Client: The target is an alpha/beta hydrolase from Actinomycetes, or possibly one domain of it: MSWDVYIMRVPQDVEEVEDIPGGWEPPSLGMVGEVREVLVEQLPGIVFDNDGRGEYDGPGFRIGIPLPGNDSEEVEMVALFVHGGGDAAGAALAVTEALGARAIETGNGGWLTAETAAEAFNAWQTYRDRVVRGDEVTDTTEST

The starting antibody Fv, numbered sequentially along its heavy chain (HC) and light chain (LC), is: VH: EVQLVESGGGLVQPGGSLRLSCAASGFSIFVFEIHWVRQAPGKGLEWVGWIKLIAGETDYADSVKGRFTISADTSKNTAYLQMNSLRAEDTAVYYCARGYNGLDYWGQGTLVTVSS VL: DIQMTQSPSSLSASVGDRVTITCRASQDIYDSLAWYQQKPGKAPKLLIYSADDLQSGVPSRFSGSGSGTDFTLTISSLQPEDFATYYCQQDIDSPYTFGQGTKVEIK

Structure prediction before any mutation:
């Protein structure tokens, strides 16, 4: 199970994820080669396989990043598939900002922002731990 | 205003094929899940399958797996249910619904009748 | 697959009665349960998500409770417009199965 972060150029005046208009298609983030250069800068030590998929090992987390193998192909979305813990939310936010884009994250289903990133990732880790381990459910409604 | 409108239902013979459409407005089908749910006459709700286009994911109930395919066209904001090798037990009203927190918006449904 | 079993299959009640419908999952689904209302000839309508969260626009007489495998939908004071069939659905794991339904009839 991964924490998913979907990075796209969504206009800043779209307040909530729900407000993304029907029929909207994300504009290009650039060509694969340009996107890879950003990933290499933001995630030092990232490794790409023959199909163009990136793998990054961070402190206490791992990020999988599927990309097309053809450097001249346009990229409309970058997906981060995050496993583990640590400061993965900070890494995801740094990549999002470096691409000049916005991201939707699967912890709370909202925008990934500097204000919410740590809480959103923590919410996902809590859900993952309940599902994977079958551990007891803590029935609190307070968010922290 | 969030709306979903199904179309393409009708009468089809066993072994035939039919494609249903789910036209969405007021939200993006790229971001939200689209579910298909069916209801045979006088029966309960049966989940058929879903698509989460942003994740590139689909899944299906065992009763339809291999026969039904869910797809979408982001530019038309429309999801599709392709039904092949239809059987009498596939006779139902077919709903599409948006998945967010539960299935919070539903279409009106479209009737599919599989009969000789 | 996760089986969802509703109880009772049907009930009759008077306006003003407290109505309780139960839903049991065949395995732990934590709080990943939704409740729907369906009136004849109409699409289902979401009432409750995440076991106990009331959907916007749903009257406060509807409430949900439970976690794990046992869940309850409660209508605190039944109204004439609450005559319908009610379904639970788990949304933790695909296929996202429904209960068989509970028909509520007004006496």
């Amino acid at each position: 199970m991964s924490w998913d972060v979907y990075i796209m150029r969504v206009p800043q005046d779209v307040e909530e994820v729900e407000d993304i208009p029907g029929g909207w298609e994300p504009p290009s983030l650039g060509m694969v080669g340009e996107v890879r250069e950003v990933l290499v800068e933001q995630l030092p030590g990232i490794v790409f396989d023959n199909d163009g998929r990136g793998e990054y090992d961070g402190p206490g987390f791992r990020i999988g990043i599927p990309l097309p193998g053809n450097d001249s192909e346009e990229v409309e979305m970058v997906a981060l598939f995050v496993h583990g813990g640590g400061d993965a939310a900070g890494a995801a936010l740094a990549v999002t900002e470096a691409l000049g884009a916005r991201a939707i994250e699967t912890g709370n289903g909202g925008w990934l922002t500097a204000e919410t990133a740590a809480e959103a990732f923590n919410a996902w880790q809590t859900y993952r731990d309940r599902v994977v381990r079958g551990d007891e459910v803590t029935d609190t409604t307070e968010s922290t | 205003e969030v709306q979903l409108v199904e179309s393409g239902g009708g009468l089809v013979q066993p072994g035939g094929s039919l494609r249903l459409s789910c036209a969405a407005s007021g939200f993006s089908i790229f971001v939200f899940e689209i579910h298909w749910v069916r209801q045979a006459p006088g029966k309960g709700l049966e989940w058929v399958g879903w698509i989460k286009l942003i994740a590139g994911e689909t899944d299906y109930a065992d009763s339809v797996k291999g026969r039904f395919t869910i797809s979408a066209d982001t530019s038309k904001n429309t999801a599709y249910l392709q039904m092949n090798s239809l059987r009498a037990e596939d006779t139902a009203v077919y709903y599409c619904a948006r998945g967010y927190n539960g299935l919070d918006y539903w279409g009106q449904g479209t009737l599919v009748t599989v009969s000789s | 697959d996760i089986q969802m079993t509703q109880s009772p299959s049907s009930l009759s009640a008077s306006v003003g009665d407290r109505v309780t419908i139960t839903c049991r999952a065949s395995q732990d689904i934590y709080d990943s349960l939704a409740w729907y209302q369906q009136k004849p000839g109409k699409a289902p309508k979401l009432l409750i998500y995440s076991a106990d969260d009331l959907q916007s626009g749903v009257p406060s007489r509807f409430s949900g409770s439970g976690s794990g495998t046992d869940f309850t939908l409660t209508i605190s004071s039944l109204q004439p417009e609450d005559f319908a069939t009610y379904y639970c659905q788990q949304d933790i794991d695909s296929p996202y199965t429904f209960g068989q339904g509970t028909k509520v009839e007004i006496k």

Consultant: All structures and binding effects here are computational predictions, with no experimental measurements behind them.

Client: HC Y100, in CDR-H3, lies against the target's E18. Does HC Y100K hurt or help binding?

Consultant: It is predicted to help, so this candidate becomes the template, the design that further replacements build on. The lysine forms a salt bridge with E18, and a positive charge probably suits that acidic side chain better than an aromatic ring does.

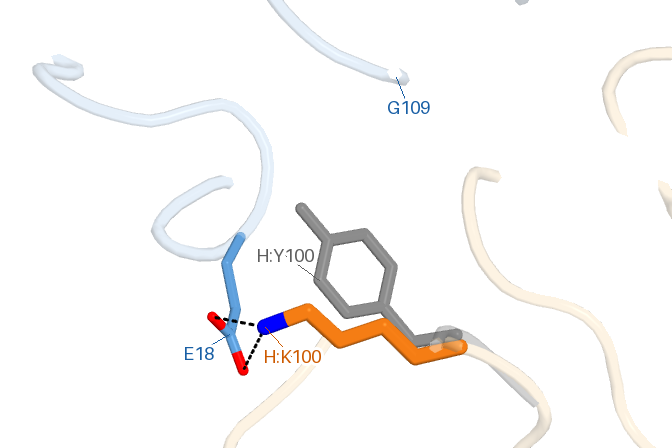
HC Y100K beside target E18 and G109, with the old side chain in gray, the new one in orange and target residues in blue. These views use one predicted model apiece and draw its polar contacts as dashes; the text follows the consensus of the predictions, so the two can differ.

Client: LC S32, in CDR-L1, has no steady target contact. Is the LC S32Y candidate predicted to bind more strongly?

Consultant: Yes, it appears to, and the replacement is kept. The tyrosine rests against the target's helical Y127 and R130, apparently bridging a gap that serine cannot. The LC I92 backbone also gains a hydrogen bond to Y127, while LC Y30 loses one to the backbone of R130.

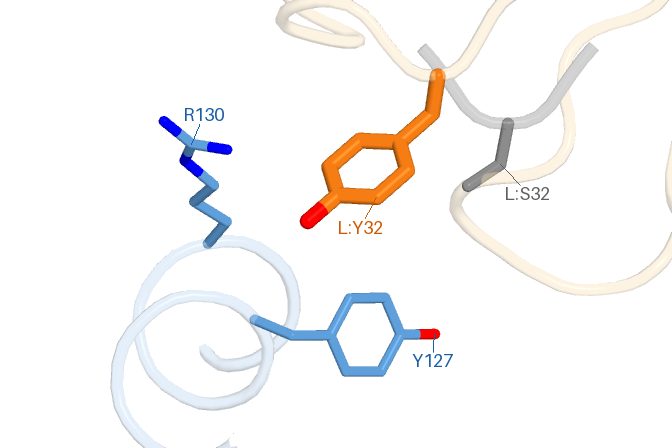
LC S32Y with target Y127 and R130.

Client: Consider HC F27I, S28V and A55K together. In CDR-H1, F27 grazes the target's E18, I20, P21 and G22, while S28 rests on I20 and shares a backbone hydrogen bond with it. A55, in CDR-H2, brushes the target's Y6. Do they raise, lower or preserve binding?

Consultant: They lower predicted binding sharply, and the template stays. The candidate cannot be placed reliably on the target, so there are no new contacts to interpret, and no single replacement can be blamed.

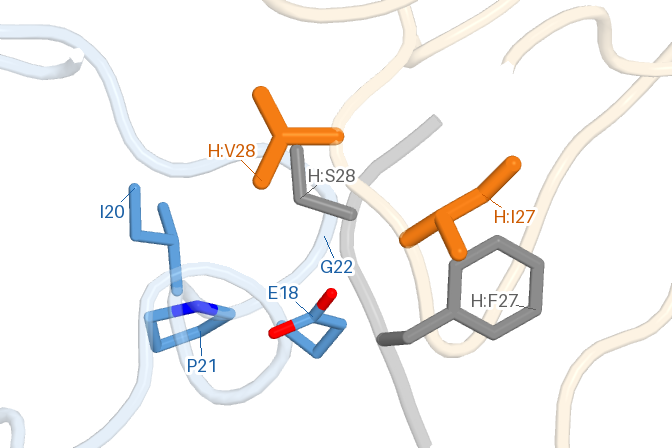
HC S28V and F27I with target E18, I20, P21 and G22.

Client: HC G99, in CDR-H3, makes no lasting contact with the target. Does HC G99N hurt or help?

Consultant: It helps in the prediction and joins the template. The asparagine makes no lasting contact either, but CDR-H1 rearranges its contacts: HC F32 takes over the target's V17 from HC V31, and HC S28 loses its backbone hydrogen bond with I20. Replacing a flexible glycine may steady CDR-H3, though the contacts do not explain the gain.

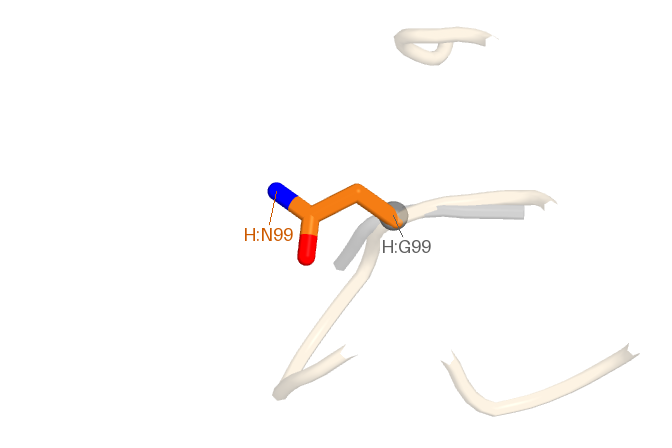
HC G99N, with no target residue close enough to draw.

Client: LC I92, in CDR-L3, hydrogen-bonds through its backbone to the target's Y127. Is LC L92, from the replacement I92L, predicted to give stronger binding?

Consultant: No, it appears comparable and is not adopted. Leucine keeps the hydrogen bond and adds packing against the target's Y127 and V131. Either side chain seems compatible with the backbone bond, and the extra contact brings no evident benefit.

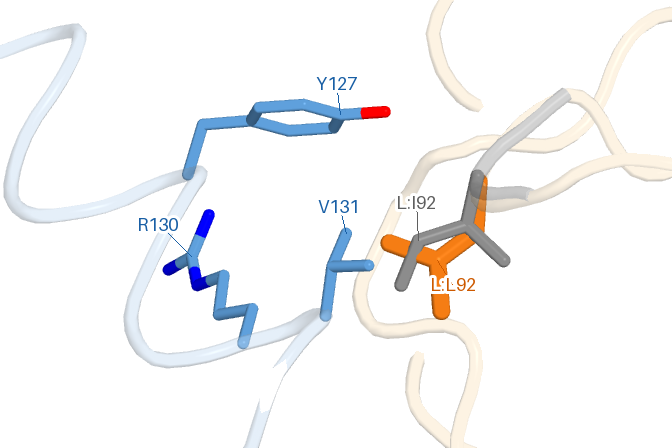
LC I92L with target Y127, R130 and V131.

Client: Consider HC F30L in CDR-H1, where the phenylalanine sits against the target's M8 and M77. What happens to binding?

Consultant: Predicted binding is preserved, and the template keeps F30. Leucine only skims the target's M8, W24 and P26. Meanwhile HC V31 reaches I20, HC I54 reaches M8, and HC N77 hydrogen-bonds to the backbone of G23, which may make up for the missing ring.

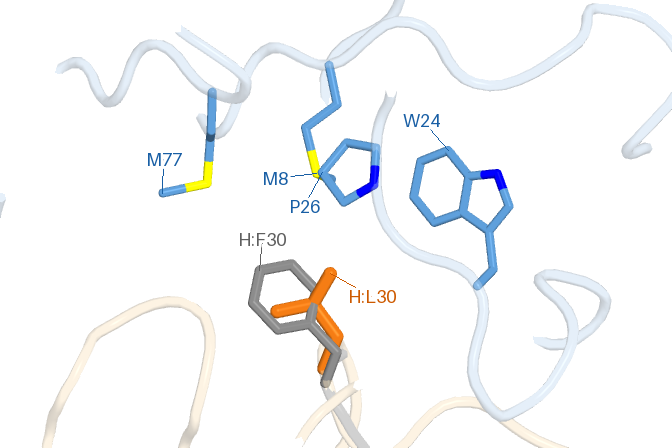
HC F30L with target M8, W24, P26 and M77.

Client: LC D53, in CDR-L2, has no steady contact with the target. Does LC D53T hurt or help?

Consultant: Neither, by the prediction, so D53 stays. Threonine also makes no steady contact, which probably explains why removing the charge matters so little.

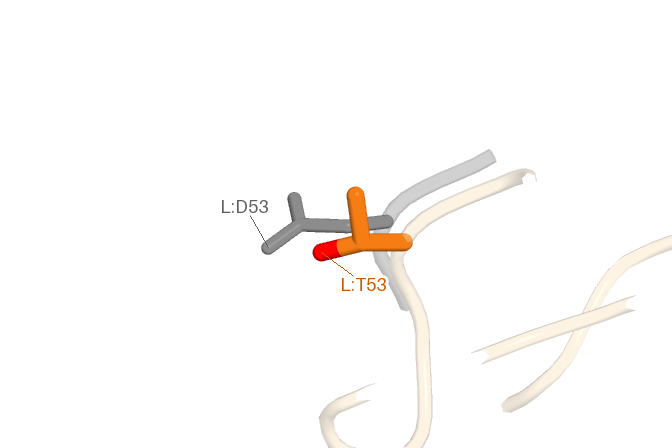
LC D53T, with no target residue near enough to show.

Client: HC F32 lies against the target's helical V17 and E18. Is the HC F32L candidate expected to bind more strongly?

Consultant: No, it looks comparable and is set aside. Leucine touches only E18, but HC V31 regains V17 and HC S28 recovers its backbone hydrogen bond with I20. The loop seems able to share out these contacts in more than one way.

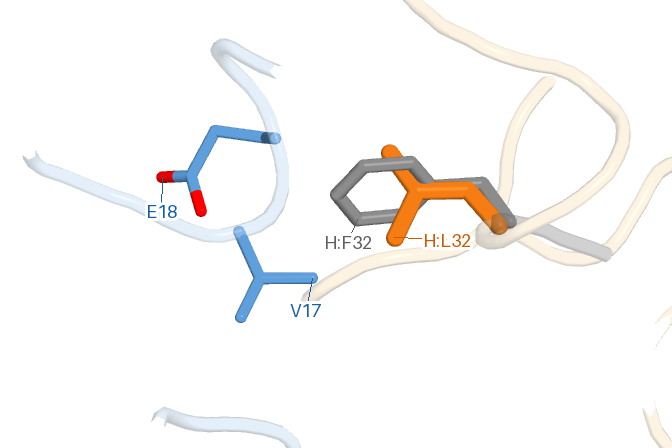
HC F32L with target V17 and E18.

Client: Consider HC I29V in CDR-H1, together with HC L53Q and D59Y in CDR-H2. None of the old residues touches the target steadily. Is binding raised, lowered or preserved?

Consultant: It is predicted to rise, and all three enter the template. The new residues make no steady contact either, although HC V31 now settles against the target's I20. An indirect effect on loop shape is plausible, but no one replacement can take the credit.

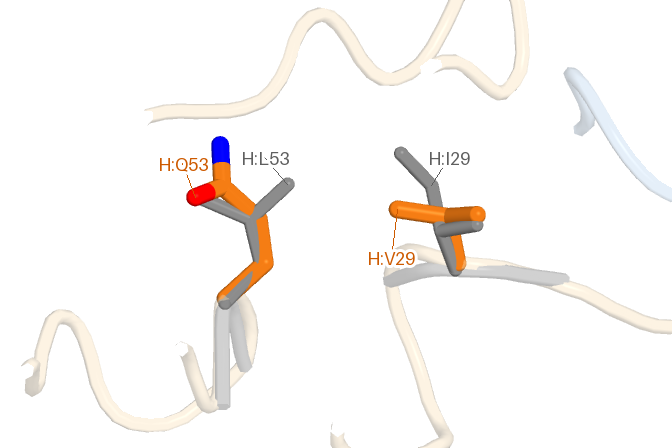
HC I29V and L53Q, with no target residue close enough to draw.

Client: The backbone of LC D28, in CDR-L1, forms a hydrogen bond with the target's R133. Does LC D28I hurt or help?

Consultant: Neither, as modelled, and the template is unchanged. Isoleucine has no steady target contact, so the bond to R133 seems to contribute little.

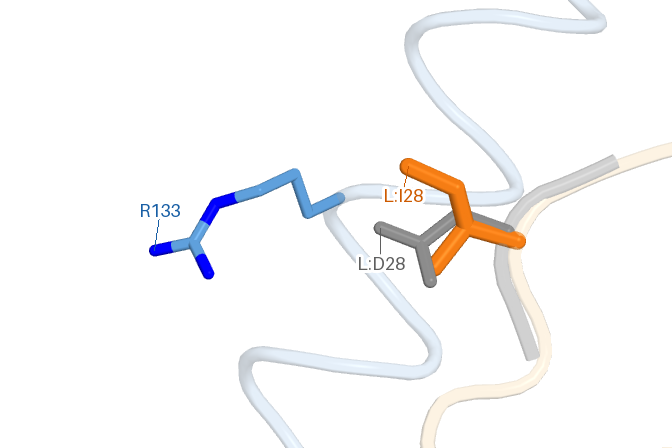
LC D28I with target R133.

Client: In CDR-H1, HC G26 grazes the target's E18, F30 rests on M8, and V31 lies against I20 and I104. Is a candidate with HC G26R, F30Y and V31W predicted to bind more strongly?

Consultant: No, it appears to bind far more weakly and is dropped. No dependable bound arrangement emerges. All three replacements add bulk, so crowding or distortion of the loop is a reasonable guess, but their effects cannot be separated.

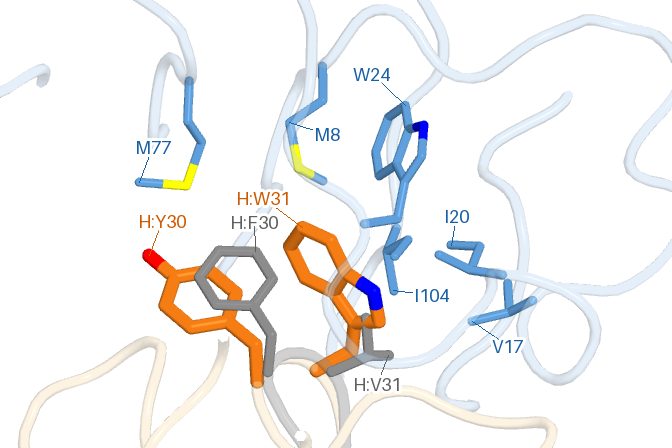
HC V31W and F30Y with target M8, V17, I20, W24, M77 and I104.

Client: Consider LC D28L, again at the residue whose backbone bonds to the target's R133. Does it raise, lower or preserve binding?

Consultant: It preserves predicted binding, and D28 remains. Like isoleucine, leucine loses the contact, which again suggests a dispensable bond. Elsewhere HC E57 comes near the target's D4, a pairing of like charges with no clear net cost here.

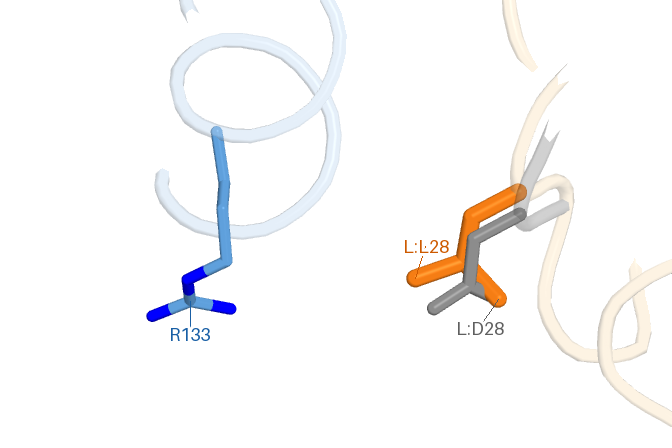
LC D28L with target R133.

Client: LC Y30, in CDR-L1, leans on the target's R130. Does LC Y30F hurt or help?

Consultant: It is predicted to do neither, so the tyrosine stays. Phenylalanine still leans on R130, although LC Y32 stops packing against that arginine. The hydroxyl at LC position 30 appears unnecessary.

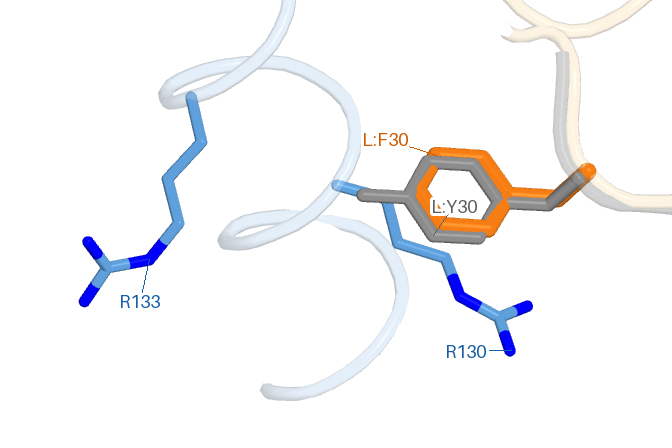
LC Y30F with target R130 and R133.

Client: Back at HC F32, which contacts the target's V17 and E18, is HC F32Y predicted to strengthen binding?

Consultant: No, binding appears comparable, and F32 is retained. Tyrosine stays against E18 and hydrogen-bonds to its backbone, but gives up V17, perhaps an even trade. Phenylalanine, leucine and tyrosine all touch E18 and fare alike.

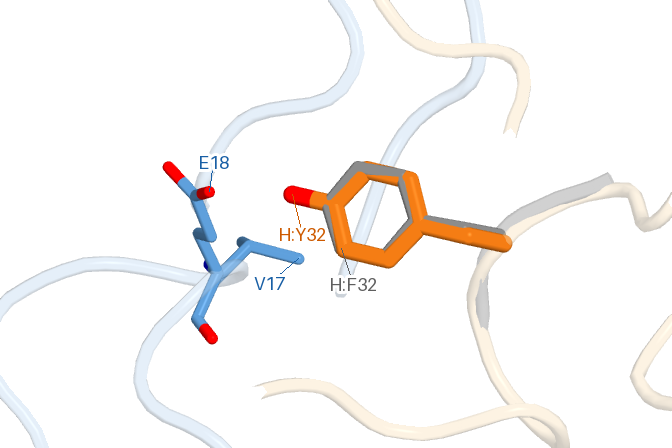
HC F32Y with target V17 and E18.

Client: Consider LC Y32V. The tyrosine lies against the target's Y127 and R130, and in this template also hydrogen-bonds to R130. Is binding raised, lowered or preserved?

Consultant: Predicted binding falls, so the template keeps Y32. Valine makes no steady contact, the LC I92 bond to Y127 disappears, and LC Y30 bonds to the backbone of R130 again. This mirrors the original serine, suggesting that a short side chain cannot reach the helix.

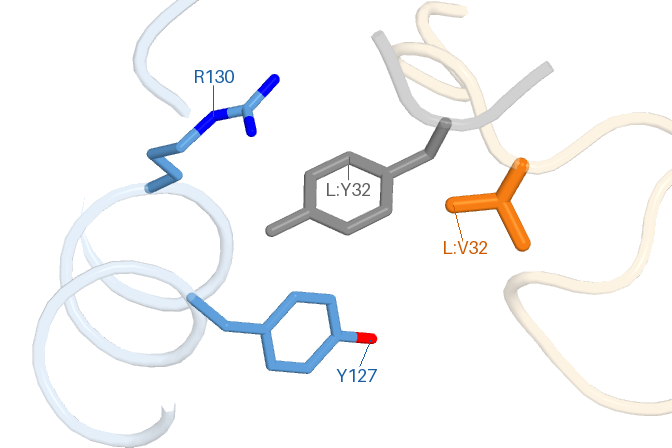
LC Y32V with target Y127 and R130.

Client: HC F27 brushes the target's E18, I20 and G22, HC V31 contacts I20 and I104, and LC Y32 engages Y127 and R130. Do HC F27Y, HC V31I and LC Y32W together hurt or help?

Consultant: They are predicted to hurt badly and are discarded. HC Y27 skims only I20 and G22, HC I31 keeps I20 but loses I104, and LC W32 keeps Y127 but loses R130. HC E57 also nears the similarly charged D4, while LC Q27 gains a hydrogen bond to the backbone of G134. Poorer fit on both chains may be responsible, though no replacement is tested alone.

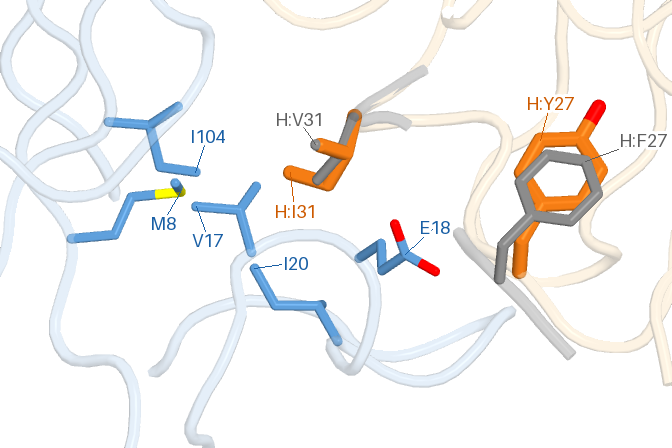
HC V31I and F27Y with target M8, V17, E18, I20 and I104.

Client: LC D93, in CDR-L3, just grazes the target's V131. Is the LC D93N candidate predicted to bind more strongly?

Consultant: No, it appears comparable and is not taken up. Asparagine brushes the target's V131 and D135, probably too lightly for the lost charge to matter.

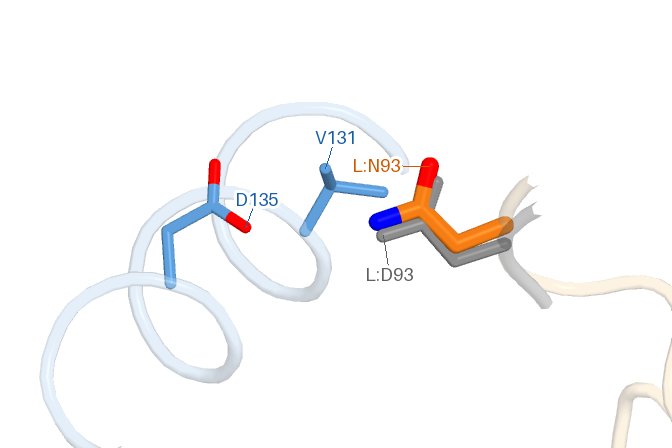
LC D93N with target V131 and D135.

Client: Which design comes out best overall?

Consultant: The one carrying HC I29V, L53Q, D59Y, G99N and Y100K, plus LC S32Y. It is predicted to bind far better than the starting antibody, with a confidently modelled interface. Its sequence is: VH: EVQLVESGGGLVQPGGSLRLSCAASGFSVFVFEIHWVRQAPGKGLEWVGWIKQIAGETYYADSVKGRFTISADTSKNTAYLQMNSLRAEDTAVYYCARNKNGLDYWGQGTLVTVSS VL: DIQMTQSPSSLSASVGDRVTITCRASQDIYDYLAWYQQKPGKAPKLLIYSADDLQSGVPSRFSGSGSGTDFTLTISSLQPEDFATYYCQQDIDSPYTFGQGTKVEIK

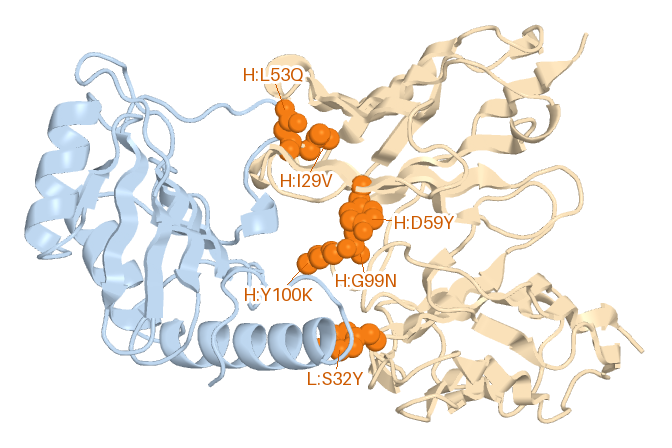
The final complex, with the target in pale blue, the binder in pale orange and side chains that differ from the start as orange spheres.

Client: What does this target want from a binder?

Consultant: The predictions favor positive charge beside the target's E18, where HC K100 and R98 both form salt bridges in the final design. They also favor tyrosine at LC 32, which reaches the target's Y127 and R130, with an aromatic LC 30 and the LC 92 backbone alongside.

The target's hydrophobic Y6, M8, V17, I20, M77 and I104 are met mainly by nonpolar HC F30, V31, F32 and I54, with HC S28 also against I20. Leucine is tolerated at HC 30 or 32, as is tyrosine at HC 32. Away from direct contact, the predictions favor HC N99 and the combination of HC V29, Q53 and Y59, while the replacements tried at LC 28, 53 and 93 change little.

They argue against a short side chain at LC 32. They also suggest caution in replacing HC F27 or enlarging HC V31, since every candidate that does so fares far worse, though always in company with other replacements.